# Reshaping a minibinder for a Bacillota PHP domain protein

The target was a polymerase/histidinol phosphatase (PHP) N-terminal domain-containing protein from Bacillota, possibly a single domain of it.

Target sequence: MTGFADLHIHSTASDGKLAPGQVVALGKEMGFRCLALADHDSVGGLEEALAAGNEQGVEVLPCVELSTLYNGGEVHILGYFIDWRSAKLLNKLKQIMDCRIERARQMVDKLGKLGLDVTWEEVISRAGSSFVGRLHIAQVLMGKKYISEIKEAFTEAFIGKNGRAYVERYEISPDEAIEVIRNAGGVAVLAHPGFFKKNAKMEDSDIRYLAGKGLQGVEVWHTKHTEEDVQRYKAIAESLNLVITGGSDCHGGNTGEILMGKIKLPYAYVEKLKELRF

Starting minibinder, 91 residues: MSLASKSFHDRFSPESFRQYLKLFIYFYEKEYGGRARRDLRLLRRFLRIWEAQIDDPDLTAESVYERFPPSERKELDELMDDLRDFIRRIL

Modelled complex:
């Protein structure tokens, strides 16, 4: 079967520049047969992307990229063919997000116990409809003149690492992410194991461990992978009988450069991925 | 379909983005120290241009990026990726 795919693209449903329909339109313009919309911890773009794919004759795979914590670093797990409308999946995504919000609330409570007049209502007012985090807490502190610069909040006096009001970051484990994806009928794939600047360093033994936990594939081709990385991850995936994927990790361009088009995954790999849906 | 849209960095008010960039520079310098001198020069120049134009209604991350010579744009793209990740993680 001929044609190419890009199985790792972000939209405005998370941190991408392009609306889900615009992602599909760009992929069609570039001649892609198949795309996967893989927004961070969100399936909110899938209805639009799937509809656009149907209208324009581009195959769109439902996907999500789940953020996890592993050995002190971030690891991403992609989930392909998830039942993105299931109440069970949507409730689980909400639970994941609620735990992150609870961390922020706990930091506000600690600041209150230190005698600082910071309320949860003020912090969520700063956040609006977006995810609540430490920046919003810092903005309240600055607005009330407890600090004169935002960076002062990120010290031991306040909510910096090891600070008086700091609460440890919560993330799900990769084991749990694999379970969430598979329980949603999806195929769990390890994202960009060779890109570890801000992510956990993934050794071959870590990939074997995750395979034992139900991981089904590895993203071998990625814009941040060297040719050496490609050979390494292809070899370990083959030895463990894991499927192989590839994607650009395109966010629609930071300041001009668009990554879609830099990775052209042969469609045969999409066919192998589809075999796991059964 | 038109591909015109705002980058992730432009979803914030110019003042909010200014604060995110200042905070990113602070943590970047703490983590990498003297090894990051070139990266910090690029980031500080970006910030300086941003601040000089903060009242310009046409200000975008792309408009500042275009003020950099092509020889520096690949490094800047990587730093802007890192900034996006940083903002996502601390929101």
């Amino acid at each position: 079967m001929t044609g190419f795919a890009d199985l790792h693209i972000h939209s405005t449903a998370s941190d991408g520049k392009l609306a889900p329909g615009q992602v599909v339109a760009l992929g069609k313009e570039m001649g892609f047969r198949c795309l996967a919309l893989a927004d961070h911890d969100s399936v909110g773009g899938l209805e639009e992307a799937l509809a656009a794919g149907n209208e324009q004759g581009v195959e769109v795979l439902p996907c999500v990229e789940l953020s996890t914590l592993y050995n002190g670093g971030e690891v991403h797990i992609l989930g392909y063919f998830i039942d993105w409308r299931s109440a069970k999946l949507l409730n689980k995504l909400k639970q994941i997000m609620d735990c992150r919000i609870e961390r922020a609330r706990q930091m506000v409570d600690k600041l209150g116990k230190l005698g600082l007049d910071v309320t949860w209502e003020e912090v969520i007012s700063r956040a609006g409809s977006s995810f609540v985090g430490r920046l919003h807490i810092a903005q309240v502190l600055m607005g009330k003149k407890y600090i004169s610069e935002i960076k002062e909040a990120f010290t031991e006096a306040f909510i910096g690492k090891n600070g008086r009001a700091y609460v440890e970051r919560y993330e799900i484990s990769p084991d749990e992410a694999i379970e969430v994806i598979r329980n949603a009928g999806g195929v769990a794939v390890l994202a960009h194991p060779g890109f570890f600047k801000k992510n956990a360093k993934m050794e071959d033994s870590d990939i074997r461990y995750l395979a034992g936990k139900g991981l089904q594939g590895v993203e071998v081709w990625h814009t941040k992978h060297t040719e050496e990385d490609v050979q390494r991850y292809k070899a370990i995936a083959e030895s463990l009988n894991l499927v192989i994927t590839g994607g650009s990790d395109c966010h629609g361009g930071n300041t001009g450069e668009i990554l879609m088009g830099k990775i052209k995954l042969p469609y045969a790999y999409v066919e192998k991925l589809k075999e796991l849906r059964f | 379909m038109s591909l015109a849209s705002k980058s992730f960095h432009d979803r914030f008010s110019p003042e909010s983005f200014r604060q995110y960039l200042k905070l990113f520079i602070y943590f970047y310098e703490k983590e990498y120290g003297g090894r990051a001198r070139r990266d910090l020069r690029l980031l500080r120049r970006f910030l300086r241009i941003w601040e000089a134009q903060i009242d310009d209604p046409d200000l975008t991350a792309e408009s500042v990026y275009e003020r950099f010579p092509p020889s520096e744009r690949k490094e800047l793209d990587e730093l802007m990726d890192d900034l996006r990740d940083f903002i996502r993680r601390i929101l």

The site combined two kinds of surface. Target loops offered polar and charged groups, including D15, K17, H40, H251 and N254, while L135, I150, F131 and F154 offered hydrophobic ones. The binder met them mainly with its opening loop, helix 1 and helix 4.

All structures and binding effects described here were computed, and none was measured in an experiment.

## 1. R84L

Binder R84, in helix 4, lay against target D15 and H251, forming a salt bridge with the first and a hydrogen bond with the second. Compared with the starting design, the R84L variant was predicted to bind more weakly.

Leucine only grazed target N254, and binder R88 lost its salt bridge to target E74. A shorter, nonpolar side chain probably could not satisfy this polar patch.

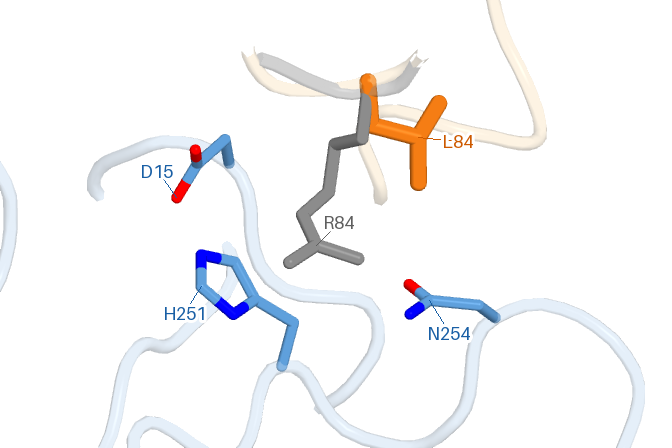
R84L near target D15, H251 and N254, with the old side chain gray, the new one orange and target residues blue. Dashes in these pictures mark polar contacts in a single prediction; the discussion ignores those that don't recur across predictions.

## 2. Y20I and Y26E

In helix 1, binder Y20 rested on target L135, and Y26 on target K151. With Y20I and Y26E in place, the binder was predicted to underperform the starting design.

Isoleucine kept the L135 contact and glutamate formed a salt bridge with K151. However, the binder shifted, and its F8 and R11 lost their hold on target S14, D15 and G16. Those losses may have outweighed the gains, though neither replacement was tested alone.

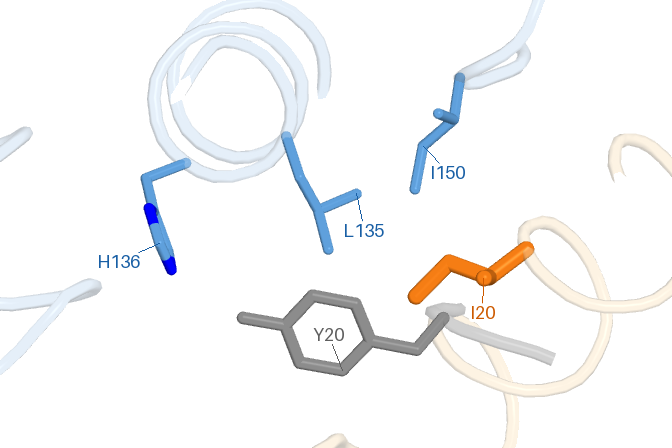
Y20I near target L135, H136 and I150.

## 3. Q19V and L91Q

Binder Q19, in helix 1, touched target I150, while the terminal L91 touched target F131. When the binder carried Q19V and L91Q, its predicted affinity fell.

Valine still met I150. The new glutamine lay against target G133, and its backbone hydrogen-bonded to target R103 and R134. These contacts did not explain the decline.

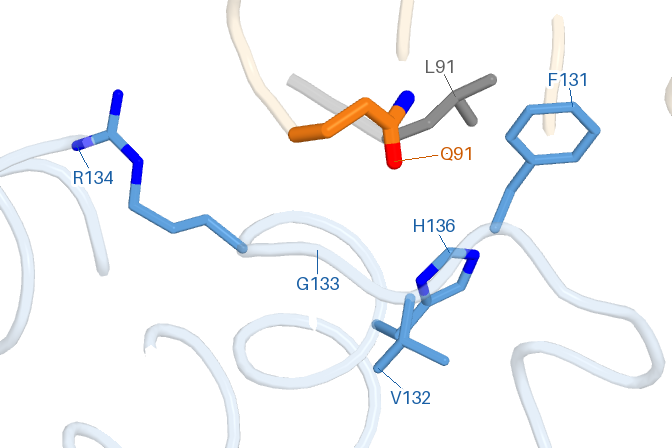
L91Q near target F131, G133 and R134.

## 4. S7N

Binder S7, in the opening loop, only brushed target K17 and N254. The computed effect of S7N on binding was neutral, so serine stayed.

Asparagine reached K17 and hydrogen-bonded to the backbone of N254. Polar groups must give up water to pair with each other, which may have cancelled the benefit.

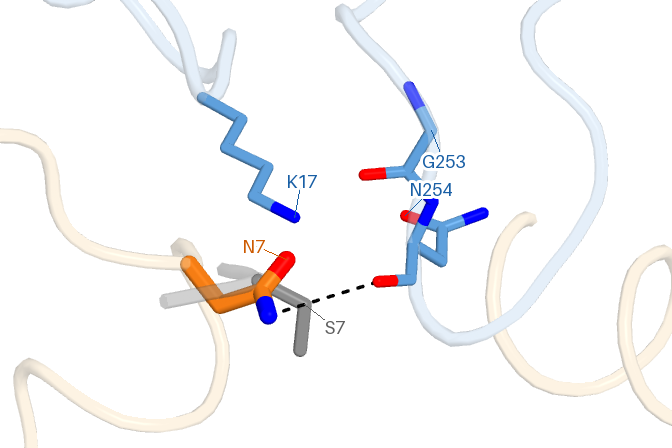
S7N near target K17, G253 and N254.

## 5. R88F

Binder R88, in helix 4, formed salt bridges with target D15 and E74 and leaned on target H40. The R88F variant came out as a likely looser binder than the starting design in the predictions.

Phenylalanine touched target D15 and F131 but could not replace either salt bridge, and binder R89 also lost its bridge to E74. This acidic spot appeared to need a positive charge.

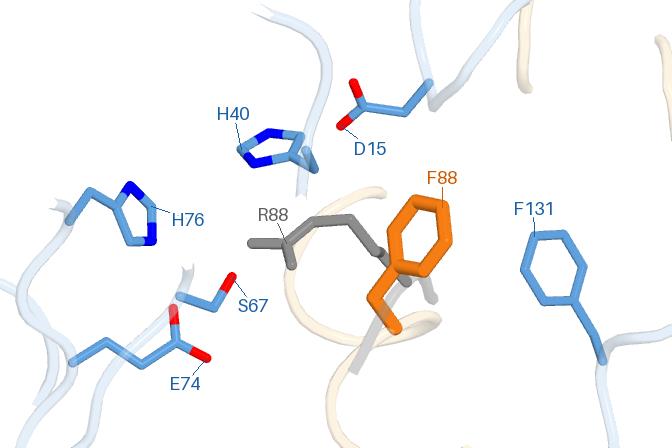
R88F near target D15, H40, E74 and F131.

## 6. L3F

Binder L3, in the opening loop, made glancing contact with target L18 and Q22. Versus the starting design, the L3F variant was predicted to be an equally good binder, and it was not kept.

Phenylalanine found no lasting partner, although binder D82 gained a salt bridge to target K198. Position 3 probably contributed little with either side chain.

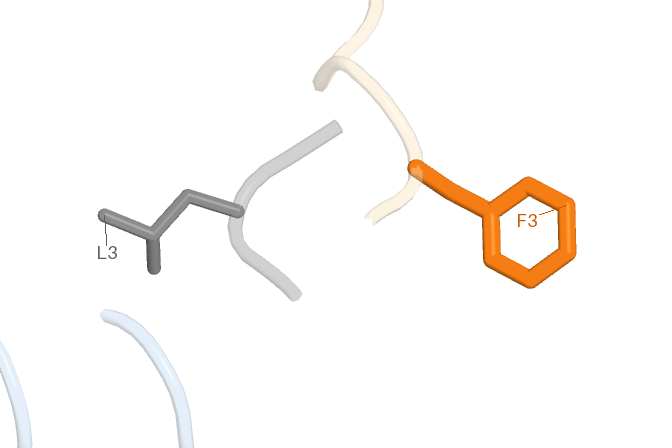
L3F, with the old binder laid onto the new pose and no target residue close enough to draw.

## 7. F8Y and E62D

Binder F8, in the opening loop, sat against target D15, and E62, in helix 3, skimmed target K17 and T255. The variant with F8Y and E62D was predicted to bind about as well as the starting design, which remained the best design so far.

Tyrosine kept the D15 contact and made a backbone hydrogen bond to target N254, while aspartate formed a salt bridge with K17. Further contacts appeared elsewhere, yet the busier interface brought no clear advantage.

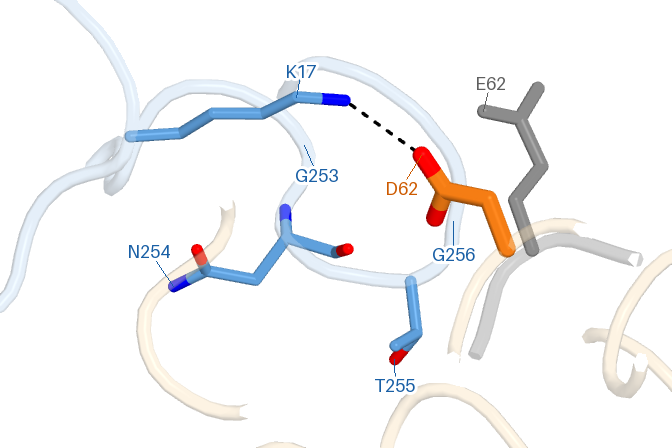
E62D near target K17, N254 and T255.

## 8. D77R and R84Q

In helix 4, binder D77 sat near the similarly charged target E257, and R84 held target D15 and H251. With D77R and R84Q in place, modelled binding fell short of the starting design.

The new arginine hydrogen-bonded to the backbone of target T255. Glutamine bonded to target N254 and the D15 backbone, but the salt bridge was gone, and binder F8 and R11 lost contacts. Given the R84L result, removing R84 was the likelier cause.

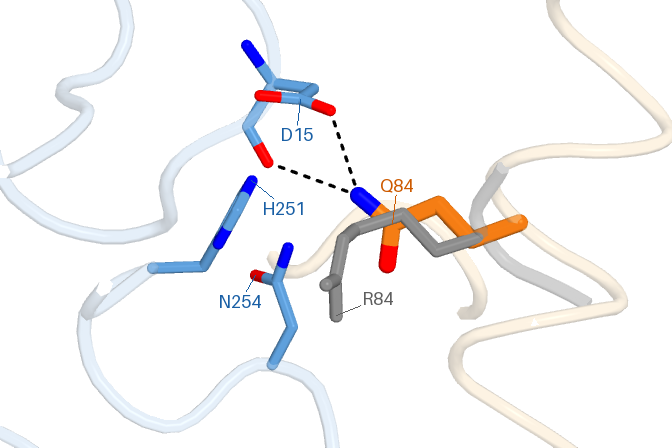
R84Q near target D15, H251 and N254.

## 9. S5G and R89F

Binder S5, in the opening loop, hydrogen-bonded to the backbone of target K17. R89, in helix 4, had a salt bridge to target E74, a hydrogen bond to N199 and contact with K198, but also sat near the positive target R169. With S5G and R89F, predicted affinity rose, making this the best design so far.

Glycine scarcely reached K17, phenylalanine lay against R169, and binder L91 gained contact with target L135. Trading charge repulsion for an aromatic ring against arginine plausibly helped, although the two replacements were never separated.

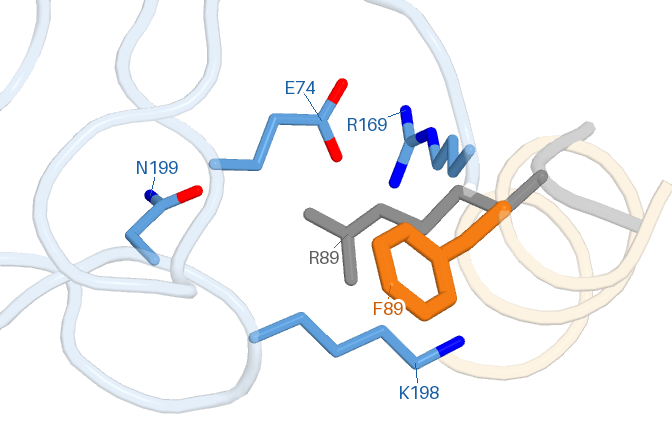
R89F near target E74, R169, K198 and N199.

## 10. F8S and S16Y

In the updated design, binder F8 still touched target D15, and S16, in helix 1, hydrogen-bonded to target Q139. The computed effect of F8S and S16Y on binding was negative.

Serine made no stable contact, while tyrosine lay across target Q139 and M142. The binder shifted, gaining contacts around target E149 and I150 but losing others at target S14 and Q22. A loosened opening loop may have been responsible, and either replacement could have caused it.

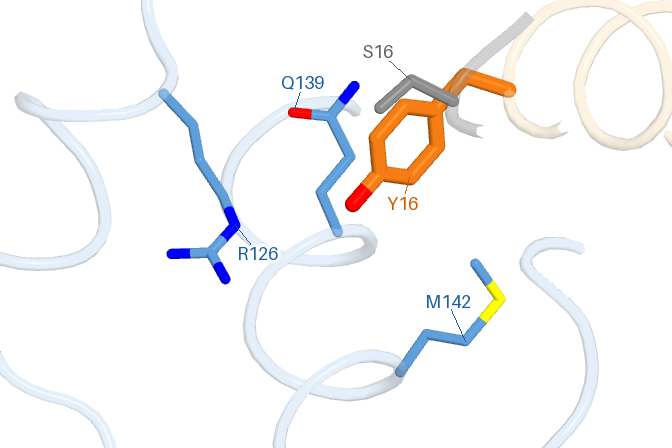
S16Y near target R126, Q139 and M142.

## 11. L91Q

Binder L91 now touched target F131, G133 and L135, and its backbone hydrogen-bonded to target R103. The L91Q variant was predicted to bind more tightly than the best design so far, and it was carried forward.

Glutamine retained the R103 and F131 contacts and added a backbone-to-backbone hydrogen bond with target R134, perhaps seating the chain end better. Binder Q19 also gained a hydrogen bond to target Q139. The decline in variant 3 may therefore have come from Q19V, or from the absence of S5G and R89F.

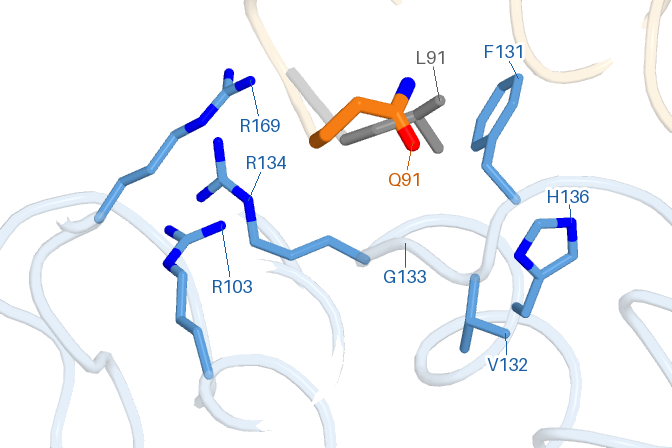
L91Q near target R103, F131 and R134.

## 12. F12Q and Q19D

Binder F12, in the opening loop, rested on target F131, while Q19 touched target I150 and hydrogen-bonded to Q139. Versus the best design so far, the variant with F12Q and Q19D was predicted to be the stronger binder, and both replacements were kept.

Glutamine only brushed target S130. Aspartate preserved both contacts at position 19 and added target L135, and binder R88 gained a hydrogen bond to target H40. A compact hydrogen-bond acceptor may have suited position 19, but the credit belonged to the pair.

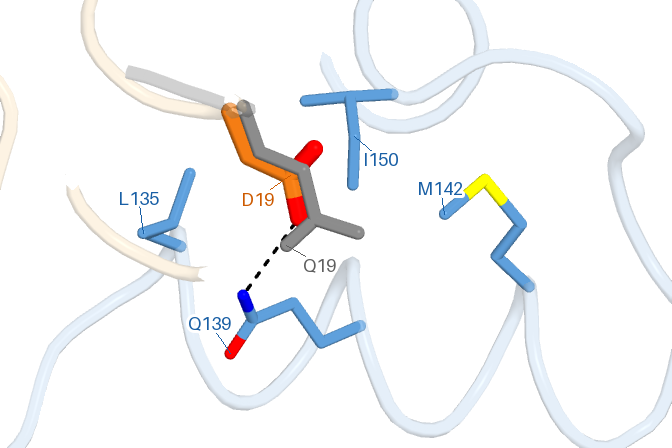
Q19D near target L135, Q139 and I150.

## 13. E78D

Binder E78, in helix 4, hardly reached target K224. The E78D variant and the best design so far were predicted to bind about equally, so glutamate stayed.

Aspartate formed a salt bridge with K224. Such a pairing with a flexible lysine may have been worth little in competition with water.

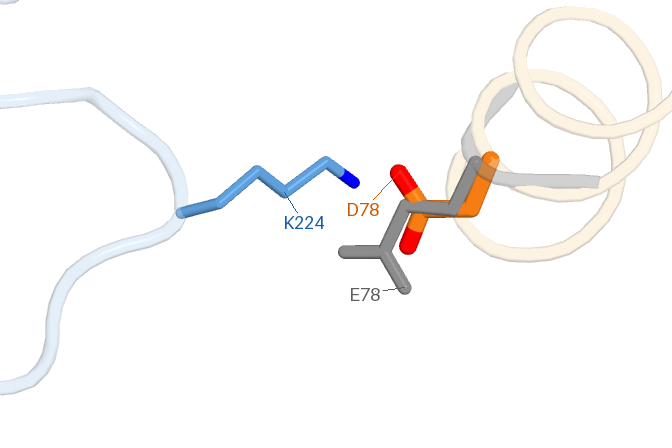
E78D near target K224.

## 14. Y26F and Q91R

Binder Y26 leaned on target K151, while Q91 touched target F131 and made backbone hydrogen bonds to target R103 and R134. With Y26F and Q91R in place, the binder was predicted to match the best design so far, and neither was adopted.

Phenylalanine kept the K151 contact, suggesting that the hydroxyl was dispensable. Arginine gained a salt bridge to target E171, but lost the R134 bond and approached the positive target R100 and R169. These effects may have offset one another.

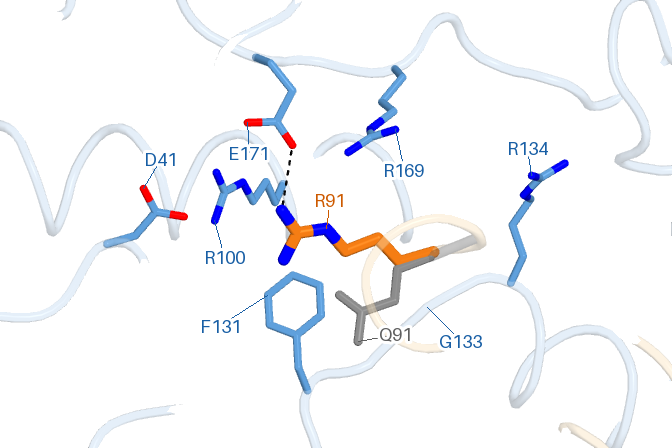
Q91R near target R100, F131, R169 and E171.

## 15. F8Y and R84Y

Binder F8 and R84 both met target D15, with R84 also hydrogen-bonding to target H251 and N254. The variant with F8Y and R84Y was modelled as a looser binder than the best design so far.

The binder shifted, Y8 moved to target F131, and Y84 found no steady partner. Binder R11 and D81 lost hydrogen bonds too. Since F8Y had been tolerated in variant 7, losing R84 was again the likelier cause.

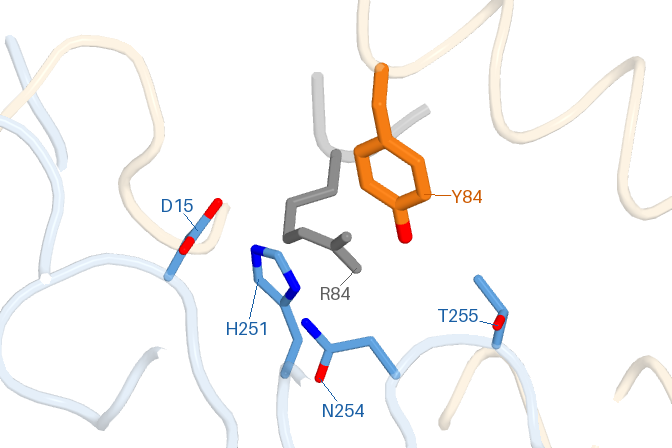
R84Y near target D15, H251 and N254.

## The resulting design

Variant 12 was the overall best. It carried S5G, F12Q, Q19D, R89F and L91Q, and was predicted to bind far better than the start, with a confidently modelled interface.

Final sequence: MSLAGKSFHDRQSPESFRDYLKLFIYFYEKEYGGRARRDLRLLRRFLRIWEAQIDDPDLTAESVYERFPPSERKELDELMDDLRDFIRFIQ

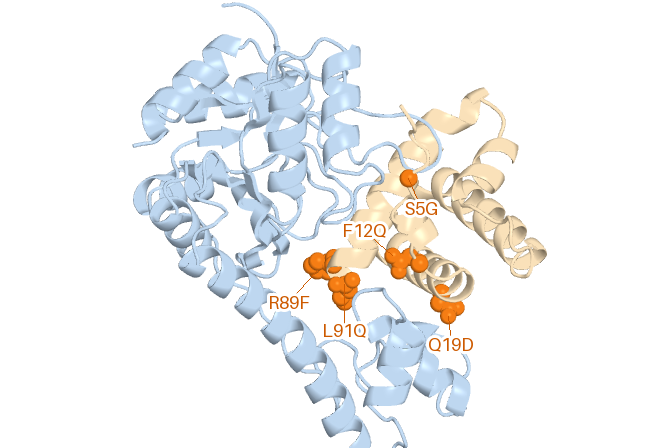
The final complex, with the target pale blue, the binder pale orange and side chains that differ from the start as orange spheres.

## What this target wanted

The predictions favored arginine at binder positions 84 and 88, both pairing with target D15 and reaching target H251 and H40, respectively. Every variant that removed either fared worse. Binder F8 and R11 held the same target loop, and variants that dislodged them also declined.

In helix 1, the favored design placed small polar side chains, S16 and D19, against target Q139. Binder Y20, L23, Y26 and F27 supplied bulky surfaces for target L135, I150, K151 and F154, though L23 and F27 were never varied. At the chain end, it set an aromatic F89 against target R169 and an uncharged Q91 where its backbone could bond to target R103 and R134.

The predictions argued against stripping positive charge from around target D15 and, more tentatively, against placing it beside target R169. They also gave little reason to chase extra polar contacts for their own sake, since those added at binder positions 7, 62 and 78 left predicted binding about the same.